# Mutating a nanobody against an NlpC/P60 domain-containing protein

The site on this NlpC/P60 domain-containing protein posed a problem of mixed chemistry: arginines and aspartates lay among exposed backbone groups and scattered nonpolar surfaces, so a binder had to reconcile charge, hydrogen bonding and shape. All structures and mutational effects described here were computed, not measured.

Target sequence: MDHYYVVPARMRHDGDRNPPPGALLYWRIPGQRAGHVSIYLGDGLIASNDILAKGRIDIVPADLIEKKWGARYVGWTVPYFPHAVR

Starting nanobody: QVQLVESGGGVVQPGRSLRLSCAASGSTSSISVMGWYRQAPGKQRELVASIFLRNGTTNYADSVKGRFTISRDNSKNTMYLQMNSLKPEDTAVYYCYADAEVIDSDGYSEFYDYWGQGTQVTVSS

The two are predicted to dock like this:
Amino acid sequence: MDHYYVVPARMRHDGDRNPPPGALLYWRIPGQRAGHVSIYLGDGLIASNDILAKGRIDIVPADLIEKKWGARYVGWTVPYFPHAVR
Amino acid sequence: QVQLVESGGGVVQPGRSLRLSCAASGSTSSISVMGWYRQAPGKQRELVASIFLRNGTTNYADSVKGRFTISRDNSKNTMYLQMNSLKPEDTAVYYCYADAEVIDSDGYSEFYDYWGQGTQVTVSS
């Protein structure tokens, strides 16, 4: 579930490629309603589900999402839970 | 709904410049990102450049960094791609795209992406 734009604008870092470790990174896949979210671990690495095998979380380079799925980067936020921030 | 119309494509010699335009119409207030994809013969469509409308941040494919510049004219809902120092490998159909987001009453978003018809850019000696 891709919820980047439901995060308050002050918490969104549109297009910025210098997130802190622990941030959520967001991508959109052309032609798909849903996007992809991963946790940034620092040093160019993310923890991502379904990237190397369906149903598995793997640590991969952050740019692999774009290269493998053709996704385009949207931005990053600190972790955000809608009912906690409403 | 959003409609996108590209213009500015053509045939040019290597080293020359072109400027592509993309005019957006319709429900344009919902657009969050605009940009350009391109597709060369026998290749997959690739992202060239994007501009985030809220903060003006831009992103570029490595192959065009330093040569292409994306910009936007807020008063006309028009986006531009200035393409300098063109090379034969830049030959492709260039598509304008826009991402639009509608946030419902529960705070969940729905994404829409819109595409132009494409404009041919040919760089040949």

Numbering is sequential along each chain, without an antibody scheme. Each round mutated the working design, the best so far, and was compared with it.

## 1. F52E and F111W

Binder F52, in CDR2, rested against target D14, G15 and V74, and F111, in CDR3, against target D2, Y5 and R28. The predicted outcome of F52E with F111W was a loss, and no reliable binding arrangement emerged. A carboxylate near target D14 or the larger indole could have been responsible.

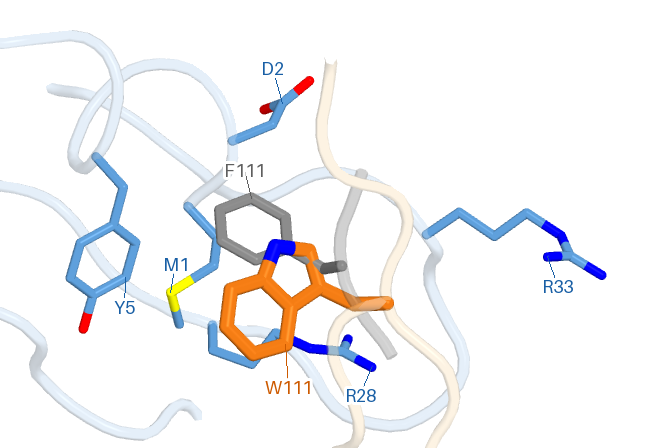
F111W beside target M1, D2, Y5, R28 and R33, with the old side chain gray, the new one orange and target residues blue. These views use one predicted model apiece and draw its polar contacts as dashes; only those that persist from model to model count as bonds in the text.

## 2. T57N

Binder T57, in CDR2, hydrogen-bonded to the target's D14 backbone and touched G15. With T57N, predicted binding improved, giving a new working design. Asparagine kept the hydrogen bond, while framework Y37 gained one to the target's G70 backbone, suggesting a subtle repositioning of the binder.

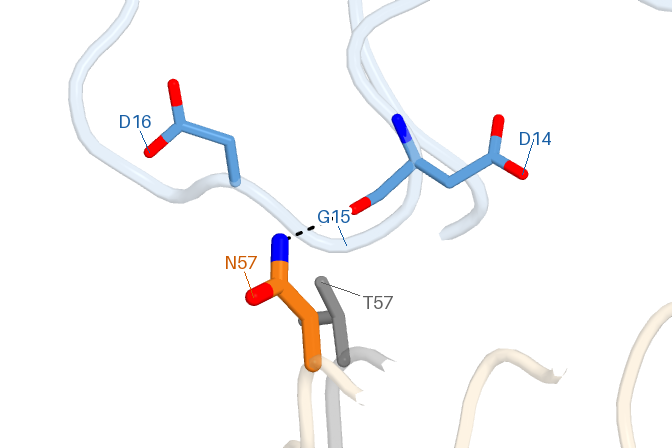
T57N beside target D14, G15 and D16.

## 3. Y97F and F111V

In CDR3, Y97 lay against target R72 and F111 against target Y5. The Y97F/F111V variant gained greatly in predicted affinity and became the working design. F97 retained the arginine contact. V111 touched target Y5 and R28, hydrogen-bonding to the latter through its own backbone, and framework Q44 bonded to the target's K68 backbone. The smaller valine may have let the loop approach more closely, although neither mutation was isolated.

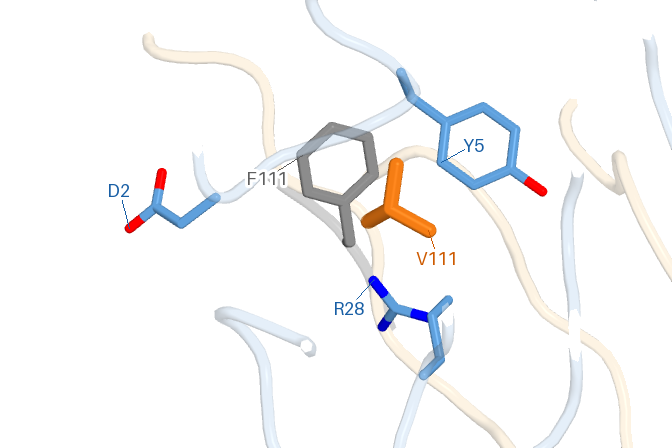
F111V beside target D2, Y5 and R28.

## 4. N55F

Binder N55, in CDR2, hydrogen-bonded to the target's D14 backbone. N55F seemed, in the prediction, to hurt binding. Phenylalanine found no stable contact, and the binder also lost its R54 salt bridge to target D14 and its N59 bond to the target's G15 backbone. The amide probably helped anchor the surrounding loop.

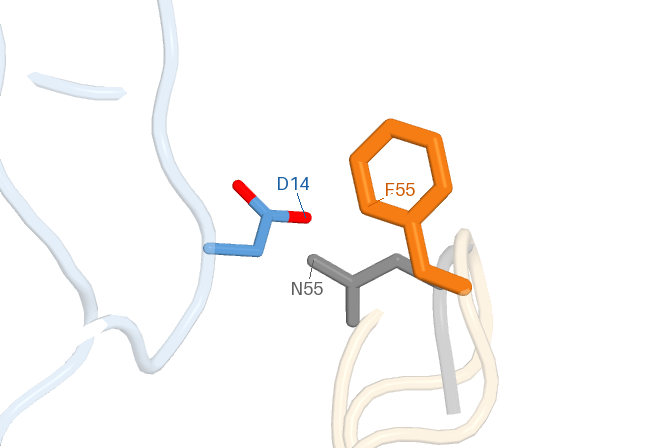
N55F beside target D14.

## 5. S32L, F52N and N55Y

Binder S32, in CDR1, touched and hydrogen-bonded to target Y5, while F52 and N55 held the target's D14 region. The computed outcome of S32L, F52N and N55Y was a large loss. L32 and Y55 made contact without hydrogen bonds, N52 bonded to target D14 but left G15 and V74, and binder R54 lost target A9 and R12. The new bond apparently could not offset these losses.

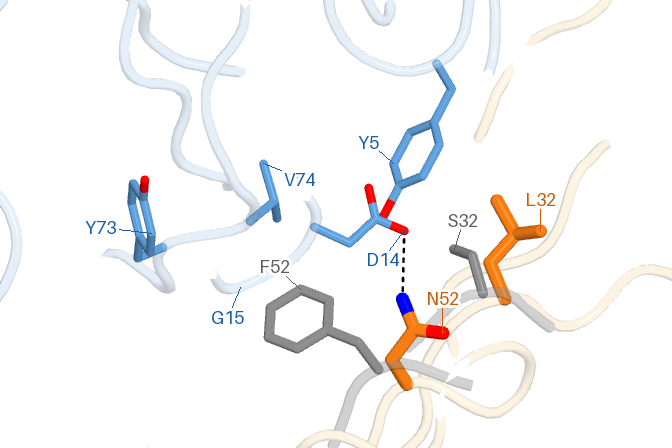
F52N and S32L beside target Y5, D14, G15, Y73 and V74.

## 6. S32D and N57D

Binder S32 hydrogen-bonded to target Y5, and N57 to the target's D14 backbone. With S32D and N57D, predicted binding weakened sharply, and the binder could not be placed reliably. D57 lacked the amide's hydrogen-bond donor and may have been repelled by target D14 and D16, though D32 could also have contributed.

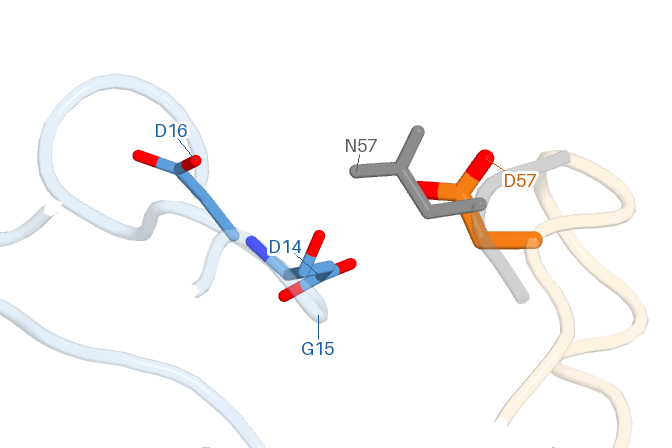
N57D beside target D14, G15 and D16.

## 7. V111I

Binder V111 contacted target Y5 and R28. The V111I variant roughly kept its predicted affinity and was not adopted. Isoleucine preserved the backbone bond to target R28 and added contact with D2, while binder Q44 lost its bond to target K68. Either branched aliphatic residue seemed to fit.

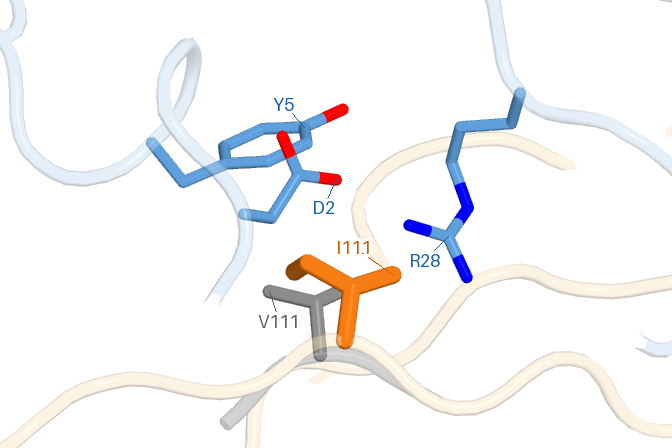
V111I beside target D2, Y5 and R28.

## 8. F52T and D113L

Binder F52 covered target D14, G15 and V74, while D113, in CDR3, bonded to the target's G31 backbone and formed a salt bridge with R72. F52T with D113L appeared to hurt modelled binding severely, leaving no dependable complex. Removing the ring, the charge or both was the likely cause.

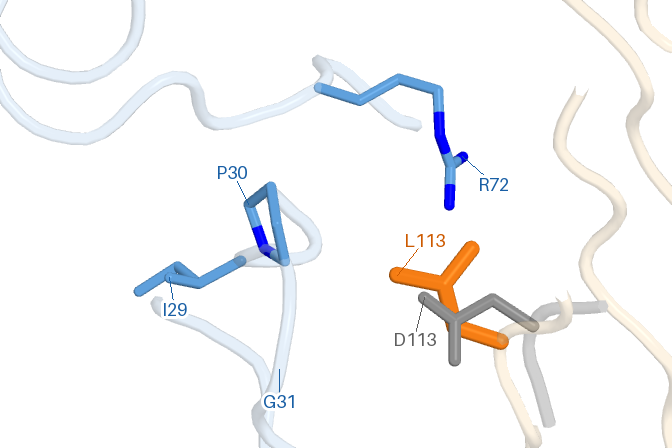
D113L beside target I29, P30, G31 and R72.

## 9. Y108T

Binder Y108, in CDR3, had no persistent target contact. The predicted outcome of Y108T was essentially no change, and tyrosine stayed. Threonine made no lasting contact either, consistent with a peripheral position, although binder Q44 lost its bond to target K68.

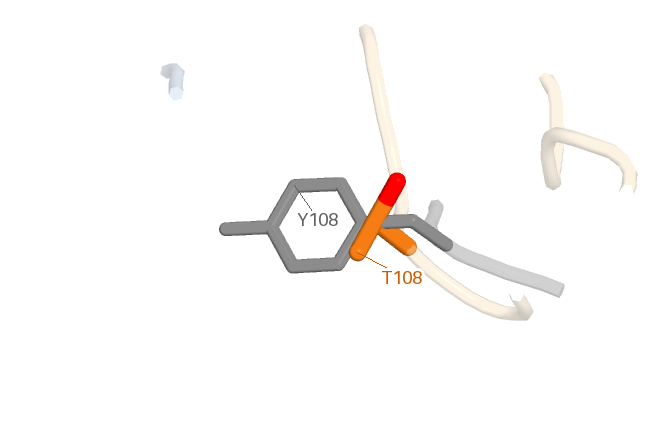
Y108T, with no target residue close enough to draw.

## 10. D99G, V102Y and E110D

In CDR3, D99 formed salt bridges with target R28 and R72, V102 had no stable contact, and E110 paired with target R33. With D99G, V102Y and E110D, predicted binding improved, and all three were carried forward. G99 only grazed target R72, Y102 remained unengaged, and D110 touched target M1 and bonded to the D2 backbone. Binder E101 and D113 gained salt bridges with target R12 and R28, respectively, while binder S32 lost its hold on target Y5. The loop may have settled into better charge pairings, but no single mutation could be credited.

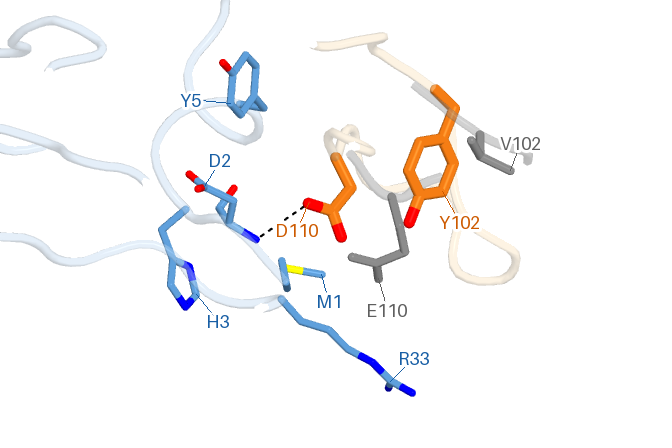
E110D and V102Y beside target M1, D2, H3, Y5 and R33.

## 11. F52Y, S109N and V111D

Binder F52 lay on target D14, G15 and V74; S109, in CDR3, skimmed target D2, Y5 and V6; and V111 contacted target D2, Y5 and R28. The F52Y/S109N/V111D variant lost predicted affinity. Y52 added a bond to the target's Y73 backbone, N109 touched target Y5, and D111 formed salt bridges with target R28 and R72. However, binder Y108 and D110 left target M1, and binder Y37 no longer lay against target R72. The cost of stripping water from the new polar groups may have outweighed their bonds.

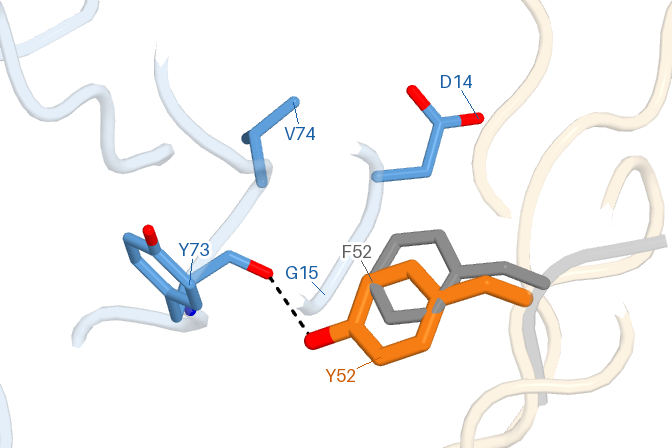
F52Y beside target D14, G15, Y73 and V74.

## 12. Y108T

Binder Y108 now touched target M1 and R86. Y108T seemed not to matter for predicted binding and was not retained. Threonine kept only the M1 contact, suggesting that target R86 contributed little.

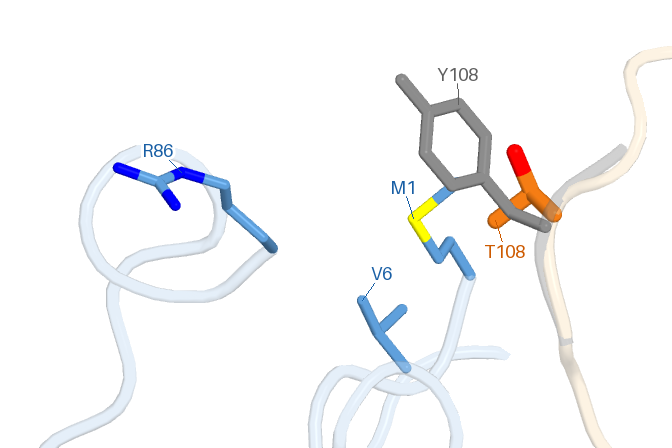
Y108T beside target M1, V6 and R86.

## 13. N55P and F97A

Binder N55 bonded to the target's D14 backbone, and F97 rested on target R72. The computed outcome of N55P with F97A was a large loss, with no trustworthy placement. Proline removed a hydrogen-bond donor and may have distorted CDR2, while alanine offered the arginine little surface.

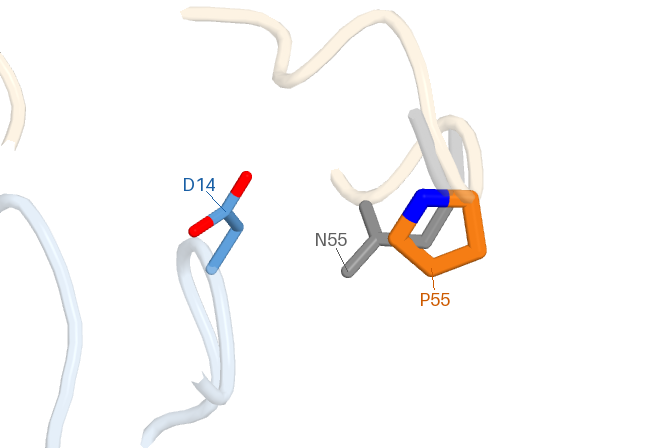
N55P beside target D14, with the variant laid onto the earlier design's pose.

## 14. N57L and N59D

In CDR2, N57 engaged target D14 and G15, and N59 hydrogen-bonded to target R17 and the G15 backbone. With N57L and N59D, predicted binding held about steady, and both asparagines stayed. L57 touched target D16, D59 formed a salt bridge with target R17, and binder R54 regained its bridge to target D14. These gains plausibly balanced the lost backbone bonds.

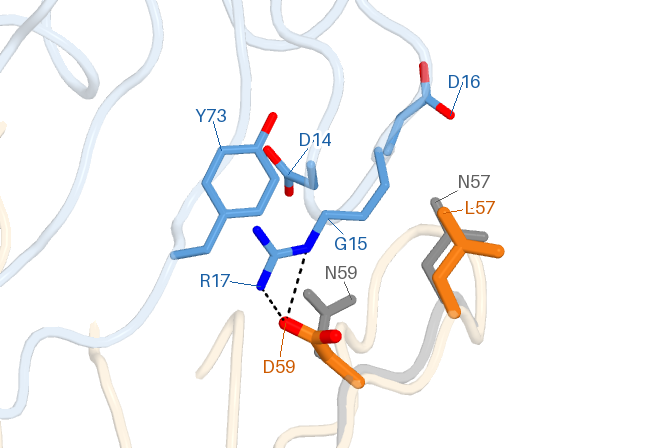
N57L and N59D beside target D14, G15, D16, R17 and Y73.

## 15. F52R, F97Y and Y108D

Binder F52 contacted target D14, G15 and V74, F97 contacted target R72, and Y108 contacted target M1 and R86. The F52R/F97Y/Y108D variant lost much of its predicted affinity and had no credible docked arrangement. Because earlier designs had accommodated Y97 and T108, arginine beside the nonpolar target V74 was the leading, though untested, explanation.

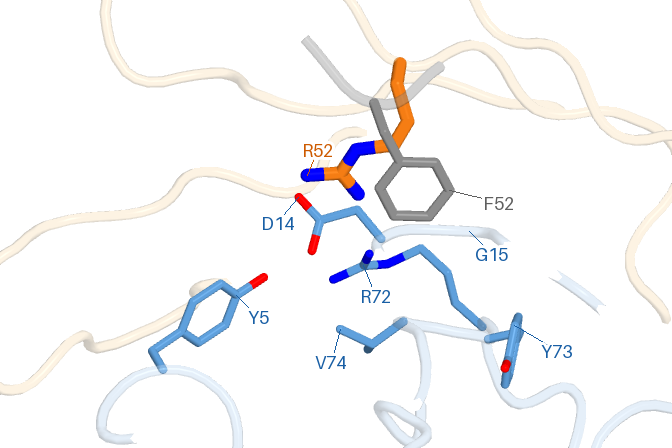
F52R beside target Y5, D14, G15, R72, Y73 and V74.

## 16. R54E and N59S

Binder R54, in CDR2, touched target A9 near the like-charged R12, and N59 bonded to target G15 and R17. R54E with N59S seemed to hurt predicted binding badly. E54 lost the A9 contact and sat near the acidic target D14, while S59 kept only the R17 bond. Charge reversal probably traded one repulsion for another, compounded by the lost contacts.

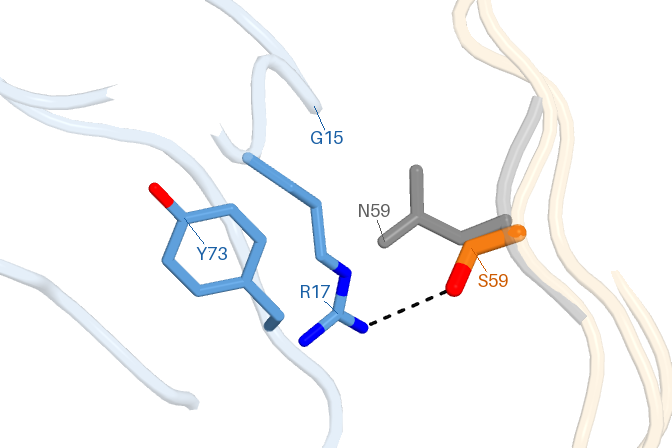
N59S beside target G15, R17 and Y73.

## 17. S32L, F97D and E101Y

Binder S32 brushed target Y5, F97 lay on target R72, and E101, in CDR3, touched target Y5 and paired with R12. The predicted outcome of S32L, F97D and E101Y was a loss. L32 contacted target Y5, which Y101 scarcely reached, and the R12 bridge disappeared. D97 formed a salt bridge with target R72, but binder Y37 lost its hold on that arginine. The new ion pair apparently did not compensate.

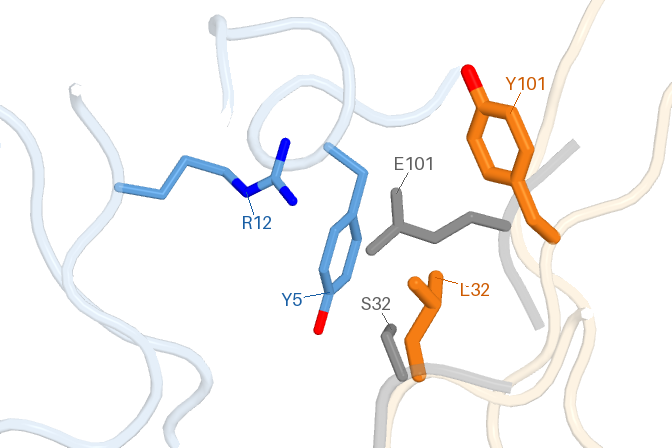
E101Y and S32L beside target Y5 and R12.

## What the predictions favor

The best design came from round 10 and carried T57N, Y97F, D99G, V102Y, E110D and F111V. Its interface was modelled confidently, and its predicted binding far exceeded that of the starting nanobody.

Final sequence: QVQLVESGGGVVQPGRSLRLSCAASGSTSSISVMGWYRQAPGKQRELVASIFLRNGNTNYADSVKGRFTISRDNSKNTMYLQMNSLKPEDTAVYYCFAGAEYIDSDGYSDVYDYWGQGTQVTVSS

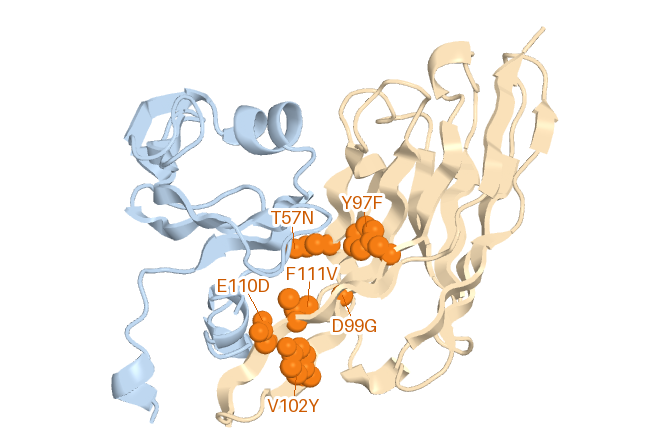
The final complex, with the target pale blue, the binder pale orange and side chains that differ from the start as orange spheres.

Along the target's D14–R17 loop, the predictions favored phenylalanine at binder position 52, arginine at 54 and hydrogen-bonding asparagines at 55, 57 and 59, although L57 with D59 was comparable. Around target R28 and R72, they favored aromatic Y37 and F97, valine or isoleucine at 111, and acidic D113. Binder E101 paired with target R12, D110 met the target's N-terminus, and framework Y37, R45 and W115 contacted target P30. Position 108 tolerated threonine.

The predictions argued against losing the amide at binder position 55, placing acids near target D14, or replacing F52 or F97, although most of that evidence came from combined mutations. Extra salt bridges did not guarantee better predicted binding: the target appeared to favor retaining close nonpolar contact and backbone hydrogen bonds alongside its charge pairs.